# Side-chain changes in a minibinder against a putative transcriptional regulator

The surface covered by the binder was mostly helical, with aromatic and aliphatic patches bordered by charged side chains. It belonged to a putative transcriptional regulator protein from Eubacteriales, and the binder was a 64-residue miniprotein with two helices.

Target sequence: MEQLEERLSEKWKILNKRYEEYARAAGLTTMSLTVLEIIYENQDKCTQKLICEQSHFTKQSVNMIIKSFWEQGYVELVEVKTDRRNKQVKLSKSGRQYADKIIGCLWQADSDVIEKLTVQQREALIVYADLYEECILNATASVTDILHKKTTGGGGVDK

Starting binder: MSEEESSSSEAKRIKEGYELFADLMLRIAKRNGASEESINVMLRAFKRAAKRMLEAIEEEEEEE

Structure prediction before any mutation:
């Protein structure tokens, strides 16, 4: 168990490094890549507020990234009729062409991973989910029994 | 296939298994001192991957 946790921690570090390398190759940071993807996914309704909500980044960080994209000509800021202070962030024509390439390649990499998994490997994910749910169900029953025993005849038995 | 529930259920189950495993990786990373920023970046990346995974499997079921 401790060896598995150590191996997963190492894989996490490698994955973070690969993600940073991808962002850098695109001329981005991991944060600005994340913001770009949110704008790309929400092209008709993306606002600074939505970006903050979905990224969990600070308003200051999001504003700096949006300003950088605006200075590069990748985004346009459009007033929202119901709240002119909460501007819509839209990809420009050049911003869309840029994002199509960068986000498209990234999304293809996700699809490629699943295509490389064997049937048995995909089935292992189902088994993991089933076992996790079973263990949580059993734990729920146990904690319910523990927390409610103080008022029943069983309370002195299984403390 | 007349049973949309059956086909959709298996693909959804694979996605859920992936999501649970990704959550395990995030918890281990937090324990080992990963920054909140990196956790949030990767949380979104894993959610994206889970969505793309489901879509890819559903496409296979519709095609060869």
């Amino acid at each position: 168990m401790e060896q598995l946790e150590e191996r997963l921690s190492e894989k996490w570090k490698i994955l973070n490094k690969r993600y940073e390398e991808y962002a850098r190759a695109a001329g981005l940071t991991t944060m600005s890549l994340t913001v770009l993807e949110i704008i790309y996914e929400n092209q008709d309704k993306c606002t600074q507020k939505l970006i903050c909500e979905q990224s969990h980044f600070t308003k200051q960080s999001v504003n700096m990234i949006i300003k950088s994209f605006w200075e590069q000509g990748y985004v346009e800021l459009v007033e929202v009729k119901t709240d002119r202070r909460n501007k819509q962030v839209k990809l420009s024509k050049s911003g869309r062409q840029y994002a199509d390439k960068i986000i498209g390649c990234l999304w293809q990499a996700d699809s490629d991973v699943i295509e490389k998994l064997t049937v048995q490997q995909r089935e292992a994910l189902i088994v993991y989910a089933d076992l996790y749910e079973e263990c949580i169900l059993n734990a729920t029953a146990s904690v319910t029994d523990i927390l409610h025993k103080k008022t029943t005849g069983g309370g002195g038995v299984d403390k | 296939m007349s049973e949309e529930e059956s086909s959709s259920s298996e693909a959804k189950r694979i996605k859920e298994g992936y999501e649970l495993f990704a959550d395990l990786m995030l918890r281990i990373a937090k324990r080992n001192g990963a920054s909140e920023e990196s956790i949030n970046v990767m949380l979104r990346a894993f959610k994206r991957a889970a969505k793309r995974m489901l879509e890819a499997i559903e496409e296979e079921e519709e095609e060869e």

The binder's first helix lay against the target's Leu8, Trp12 and the stretch from Arg122 to Glu133. Its second helix passed the target's Tyr19, Glu37, Asp110 and Ile114.

All structures and outcomes here were computed, and none was confirmed by experiment. Each mutant was built from and compared with the parent sequence, meaning the best design up to that point.

## Tyrosine 18 to histidine, arginine 48 to leucine, arginine 52 to lysine

Prediction placed this mutant far below the parent sequence, with no reliable pose. The binder's Arg48 had formed salt bridges with the target's Glu37 and Asp110, which leucine cannot make. That loss may have mattered, but so may changing Arg52, beside the target's Trp107, or the marginally contacting Tyr18.

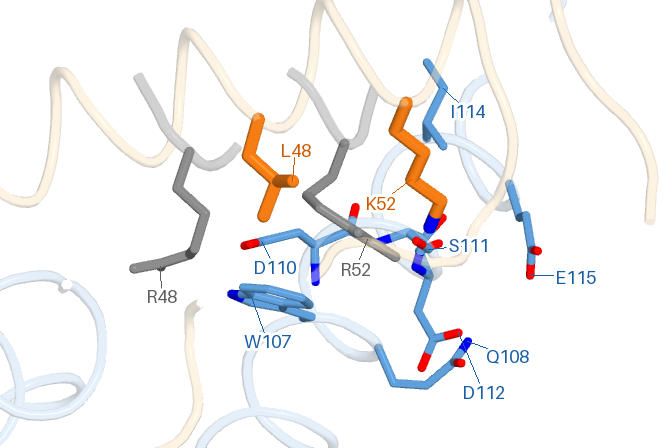
Arginine 48 to leucine and arginine 52 to lysine, overlaid on the parent's pose near target Trp107 and Asp110, with old side chains gray, new ones orange and target residues blue. Throughout, dashed lines are the polar contacts of just the one model drawn; the description keeps to bonds found in a majority of the models.

## Arginine 13 to tyrosine, serine 38 to phenylalanine

Relative to the parent sequence, these substitutions made the predicted interaction far weaker and left the placement uncertain. Tyrosine could not replace the salt bridges from the binder's Arg13 to the target's Asp130 and Glu133. Phenylalanine also added bulk where serine had only grazed the target's Trp12 and Asn16.

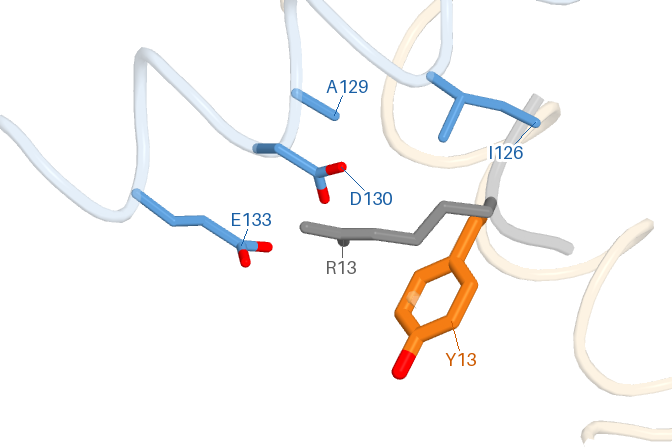
Arginine 13 to tyrosine, overlaid on the parent's pose near target Asp130 and Glu133.

## Arginine 44 to phenylalanine

The sequence containing this substitution was predicted to bind more tightly, and it became the parent. Arginine had touched the target's Ile38, paired with Glu41 and hydrogen-bonded to Gln54. Phenylalanine instead lay against the target's Thr34, Glu37 and Ile38, while the binder's Asn40 gained a hydrogen bond to the target's His56 backbone. Covering this patch with a ring was apparently worth more than the exposed polar links.

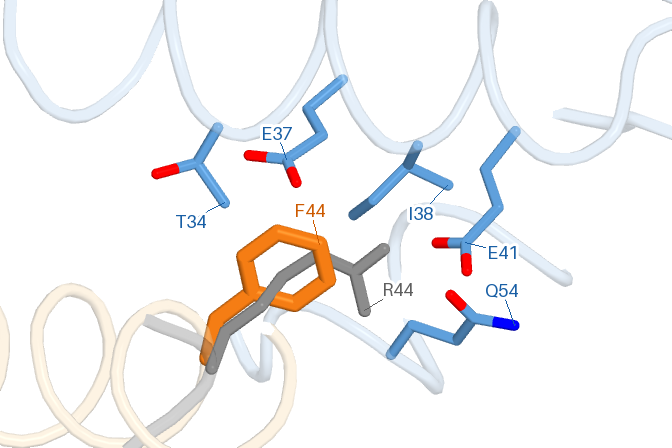
Arginine 44 to phenylalanine, with target Thr34, Glu37, Ile38, Glu41 and Gln54.

## Glycine 17 to arginine, tyrosine 18 to aspartate, leucine 43 to histidine

The modelled complex held together far less well than the parent's, and no dependable pose emerged. All three binder positions had made only marginal contact. Gly17 faced the target's Leu125, Tyr128 and Ala129, where arginine may have lacked room, although the other substitutions could also have been responsible.

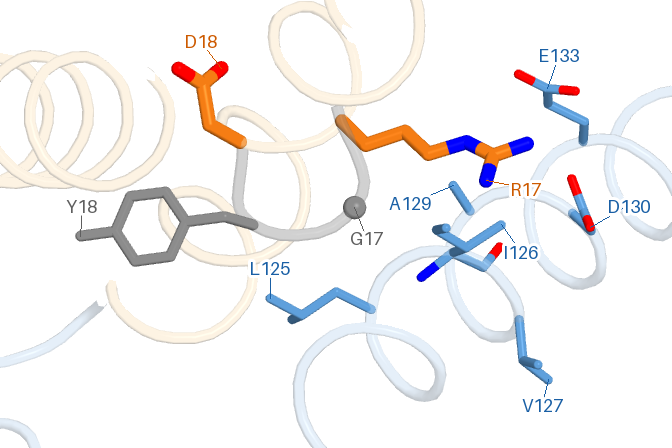
Glycine 17 to arginine and tyrosine 18 to aspartate, overlaid on the parent's pose near target Leu125 and Ala129.

## Valine 41 to aspartate, arginine 52 to lysine

Predicted binding worsened sharply, without a trustworthy pose. The binder's Val41 had nestled among the target's Tyr19, Thr30, Met31 and Phe57, and burying a carboxylate in such nonpolar surroundings is usually costly. Lysine 52, however, had appeared in an earlier poor mutant and could not be cleared.

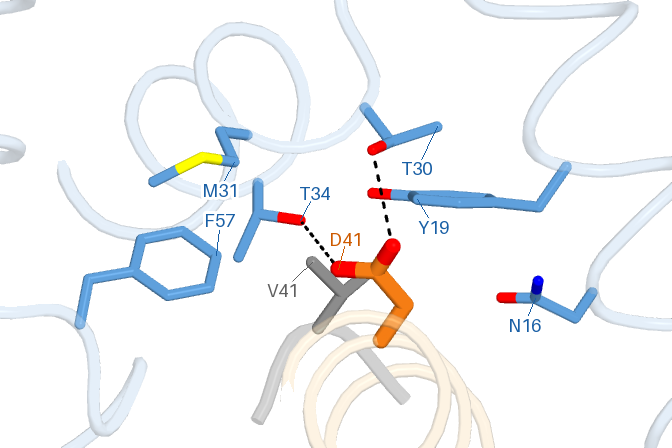
Valine 41 to aspartate, with target Tyr19, Thr30, Met31 and Phe57.

## Arginine 48 to tyrosine

This mutant was computed to fall below the parent sequence. Tyrosine touched the target's Glu37 and Glu41, but gave up arginine's salt bridges to Glu37 and Asp110, its hydrogen bond to Tyr19 and its packing against Leu106 and Trp107. This acidic site seemed to prefer a long, positive side chain.

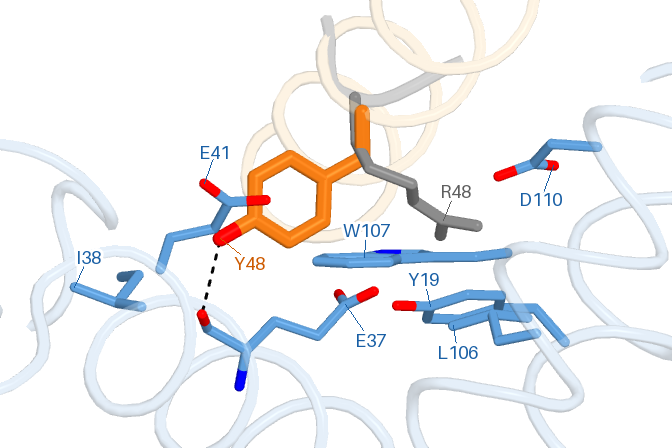
Arginine 48 to tyrosine, with target Tyr19, Glu37, Glu41 and Asp110.

## Serine 38 to glutamine, alanine 45 to arginine, alanine 56 to glutamine

Together these substitutions strengthened the predicted interaction, and all were carried forward. The binder's Gln38 reached the target's Asn16. Arg45 kept alanine's contact with the target's Tyr19 and added Leu106, plus salt bridges to Glu37 and Asp110. Gln56 hydrogen-bonded to the target's Ser111 and rested on Ile114, both of which alanine had scarcely reached. The binder's Arg48 also gained a salt bridge to the target's Glu41. Longer side chains plausibly filled gaps, though none could be credited individually.

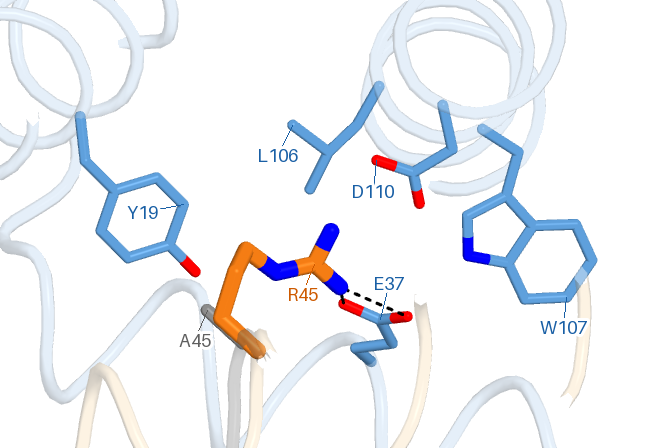
Alanine 45 to arginine, with target Tyr19, Glu37, Leu106 and Asp110.

## Glutamine 38 to glutamate

The glutamate mutant was expected to bind about as tightly as the parent, so glutamine stayed. Simple contact with the target's Asn16 became a hydrogen bond, but the new negative charge sat near the target's Glu20. The two effects may have cancelled.

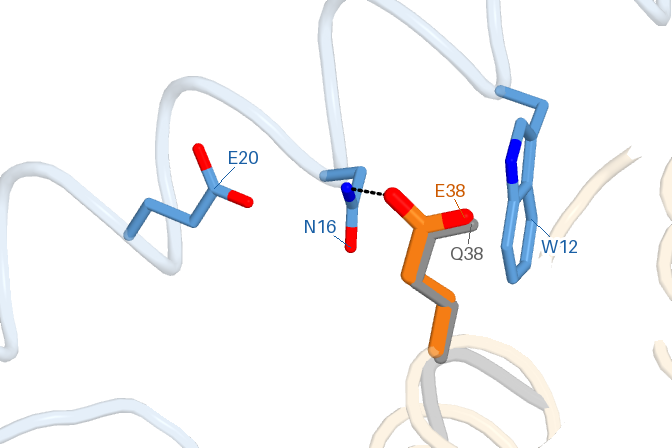
Glutamine 38 to glutamate, with target Trp12, Asn16 and Glu20.

## Glutamate 37 to valine, glutamine 38 to tyrosine

This complex was predicted to be far weaker than the parent's. Valine kept glutamate's contact with the target's Met31, and tyrosine touched the target's Trp12 as well as Asn16. Meanwhile the binder's Ile39 lost the target's Trp12, and its Met42 lost Tyr19. The ring may have displaced its neighbours, though valine's part remained unknown.

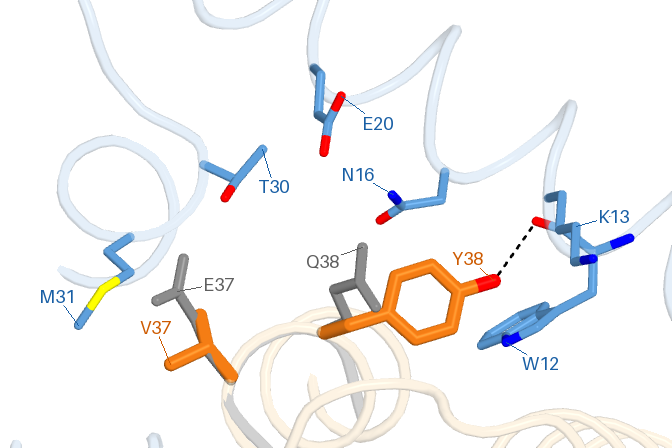
Glutamate 37 to valine and glutamine 38 to tyrosine, with target Trp12, Asn16 and Met31.

## Arginine 27 to tyrosine

Modelled binding worsened. Arginine had only brushed the target's Tyr132, and tyrosine found no lasting partner. Farther away, the binder's Ile39 lost the target's Trp12 and its Ile57 gained Ile114. The local contacts did not explain the decline.

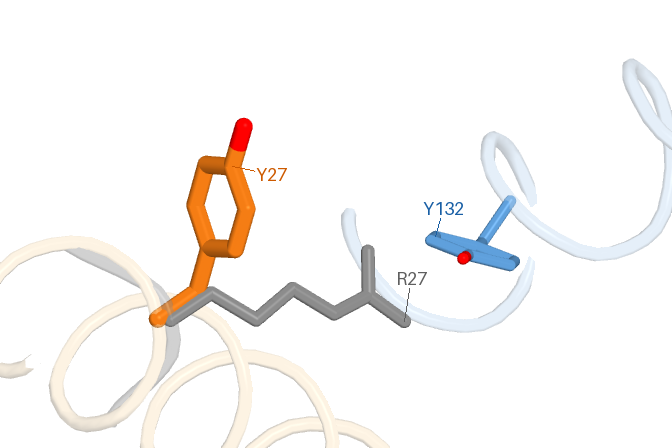
Arginine 27 to tyrosine, with target Tyr132.

## Methionine 42 to phenylalanine

Prediction put this mutant far below the parent sequence. Methionine had fitted among the target's Trp12, Leu15 and Tyr19. Phenylalanine traded Tyr19 for Asn16, and the binder's Leu26 and Ile39 both came away from Trp12. A rigid ring apparently disturbed a cluster that flexible methionine could fit.

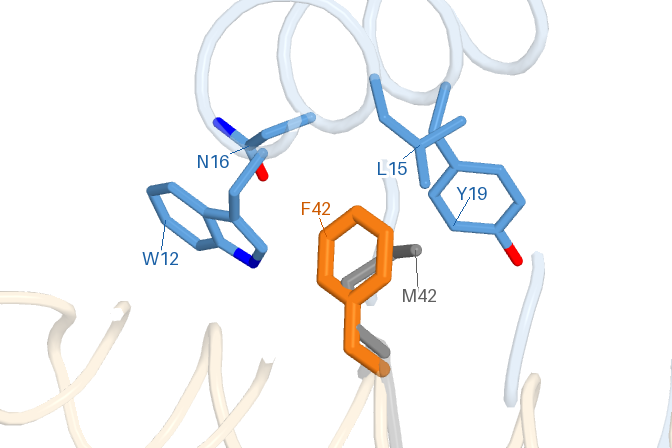
Methionine 42 to phenylalanine, with target Trp12, Leu15, Asn16 and Tyr19.

## Arginine 13 to glutamine, arginine 31 to methionine, isoleucine 39 to glutamate

Relative to the parent, the computed interaction was much weaker, with no credible pose. The substitutions removed the charges that had paired binder position 13 with the target's Asp130 and Glu133, and position 31 with its Glu5. They also put an acid where Ile39 had met the target's Trp12. Any of these could have contributed.

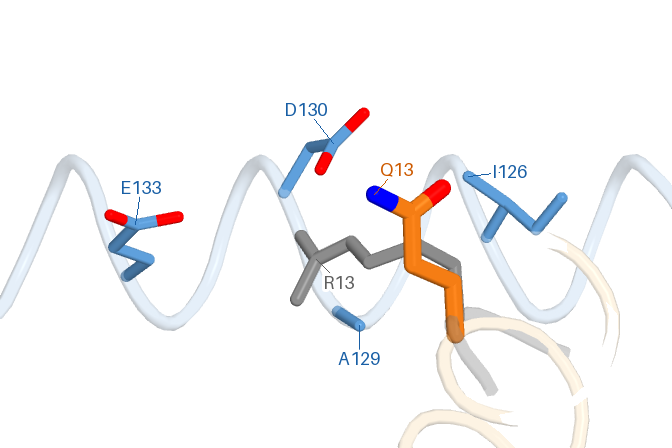
Arginine 13 to glutamine, with target Ile126, Asp130 and Glu133.

## Arginine 13 to histidine, alanine 29 to glycine

This sequence was predicted to bind more loosely. Histidine kept the contact with the target's Ile126 but lost the salt bridges to Asp130 and Glu133. Glycine, lacking alanine's methyl group, hardly reached the target's Trp12. Every replacement of the binder's Arg13 had accompanied a decline, though always alongside other substitutions.

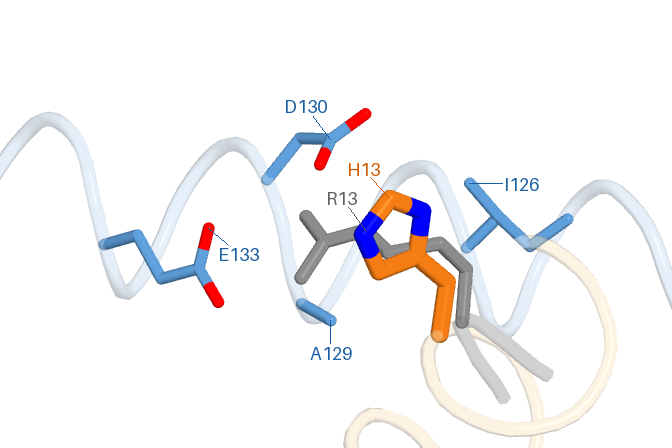
Arginine 13 to histidine, with target Ile126, Asp130 and Glu133.

## Phenylalanine 44 to tyrosine, glutamine 56 to leucine

The modelled complex was about as tight as the parent's, and neither substitution was kept. Tyrosine preserved the ring's packing and added a hydrogen bond to the target's Glu41. Leucine still touched the target's Ser111 and Ile114 but lost glutamine's hydrogen bonds. The changes were either individually neutral or offsetting.

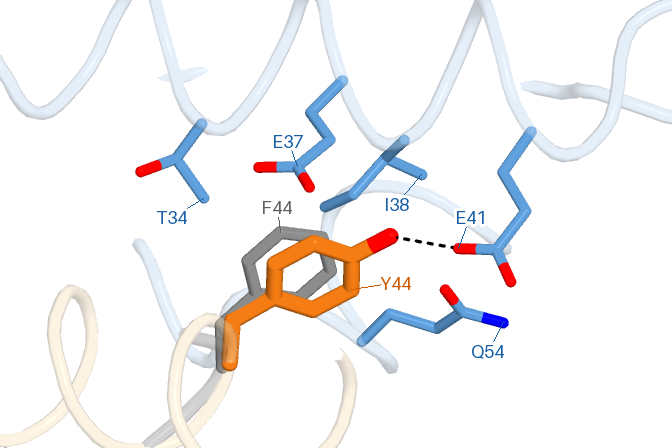
Phenylalanine 44 to tyrosine, with target Thr34, Glu37, Ile38 and Glu41.

## Isoleucine 14 to tyrosine, phenylalanine 44 to threonine

Predicted binding declined. Tyrosine retained the target's Arg122 and Ile126 but lost Leu125. Threonine kept the target's Thr34 and hydrogen-bonded to the Gln54 backbone, yet no longer covered Glu37 or Ile38. Reduced packing at either binder position may have been the cause.

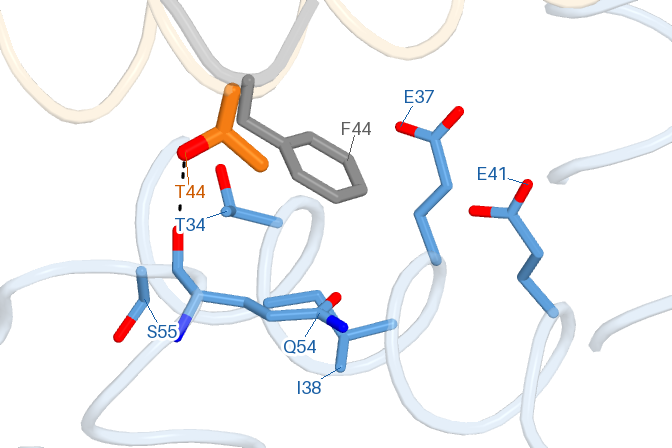
Phenylalanine 44 to threonine, with target Thr34, Ile38 and Gln54.

## Glutamate 37 to aspartate, alanine 49 to isoleucine

Prediction placed this mutant above the parent sequence, and both substitutions were kept. Aspartate maintained the contact with the target's Met31, while isoleucine rested against the target's Asp110, which alanine had barely reached. The binder's Lys51 gained a salt bridge to the target's Glu41, and its Arg52 lost one to Asp110. Better filling at position 49 was a plausible cause, but it was not isolated.

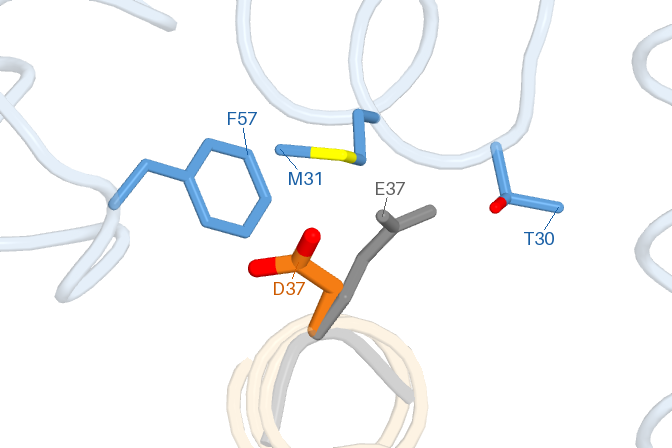
Glutamate 37 to aspartate, with target Thr30, Met31 and Phe57.

## What the predictions favored

The best design overall carried Asp37, Gln38, Phe44, Arg45, Ile49 and Gln56. It was predicted to bind far better than the starting binder, with a confidently modelled interface.

Final binder: MSEEESSSSEAKRIKEGYELFADLMLRIAKRNGASEDQINVMLFRFKRIAKRMLEQIEEEEEEE

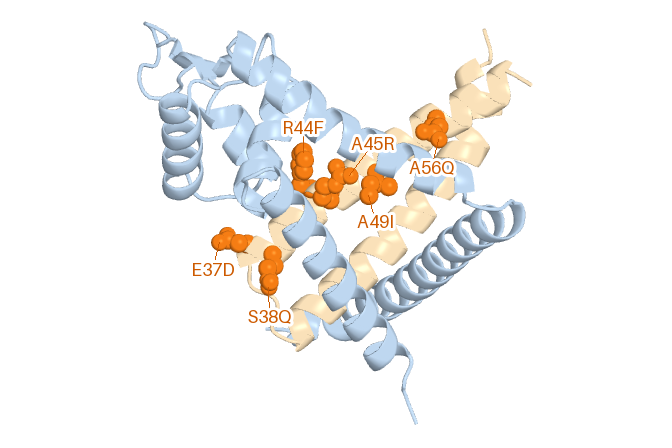
The whole final complex, with the target pale blue, the binder pale orange and side chains that differ from the start as orange spheres.

The predictions favored close nonpolar packing around the target's Trp12, supplied by the binder's Met25, Leu26, Ala29, Ile39 and flexible Met42. The binder's Val41 covered the target's Tyr19 and Phe57, and its Ile14 and Leu20 met the helix bearing Leu125 and Tyr128. An aromatic ring suited binder position 44, the one gain traced to a single substitution.

They also favored positive side chains opposite the target's acids: the binder's Arg45 and Arg48 at the target's Glu37, Glu41 and Asp110, and, less certainly, Arg13 at Asp130 and Glu133. Glutamines at binder positions 38 and 56 and isoleucine at 49 accompanied gains, possibly by closing gaps.

The clearest substitutions to avoid were phenylalanine at binder position 42 and tyrosine at 27 or 48. Combined mutants also cautioned against rings at 38, acids at 39 or 41, and bulk at 17.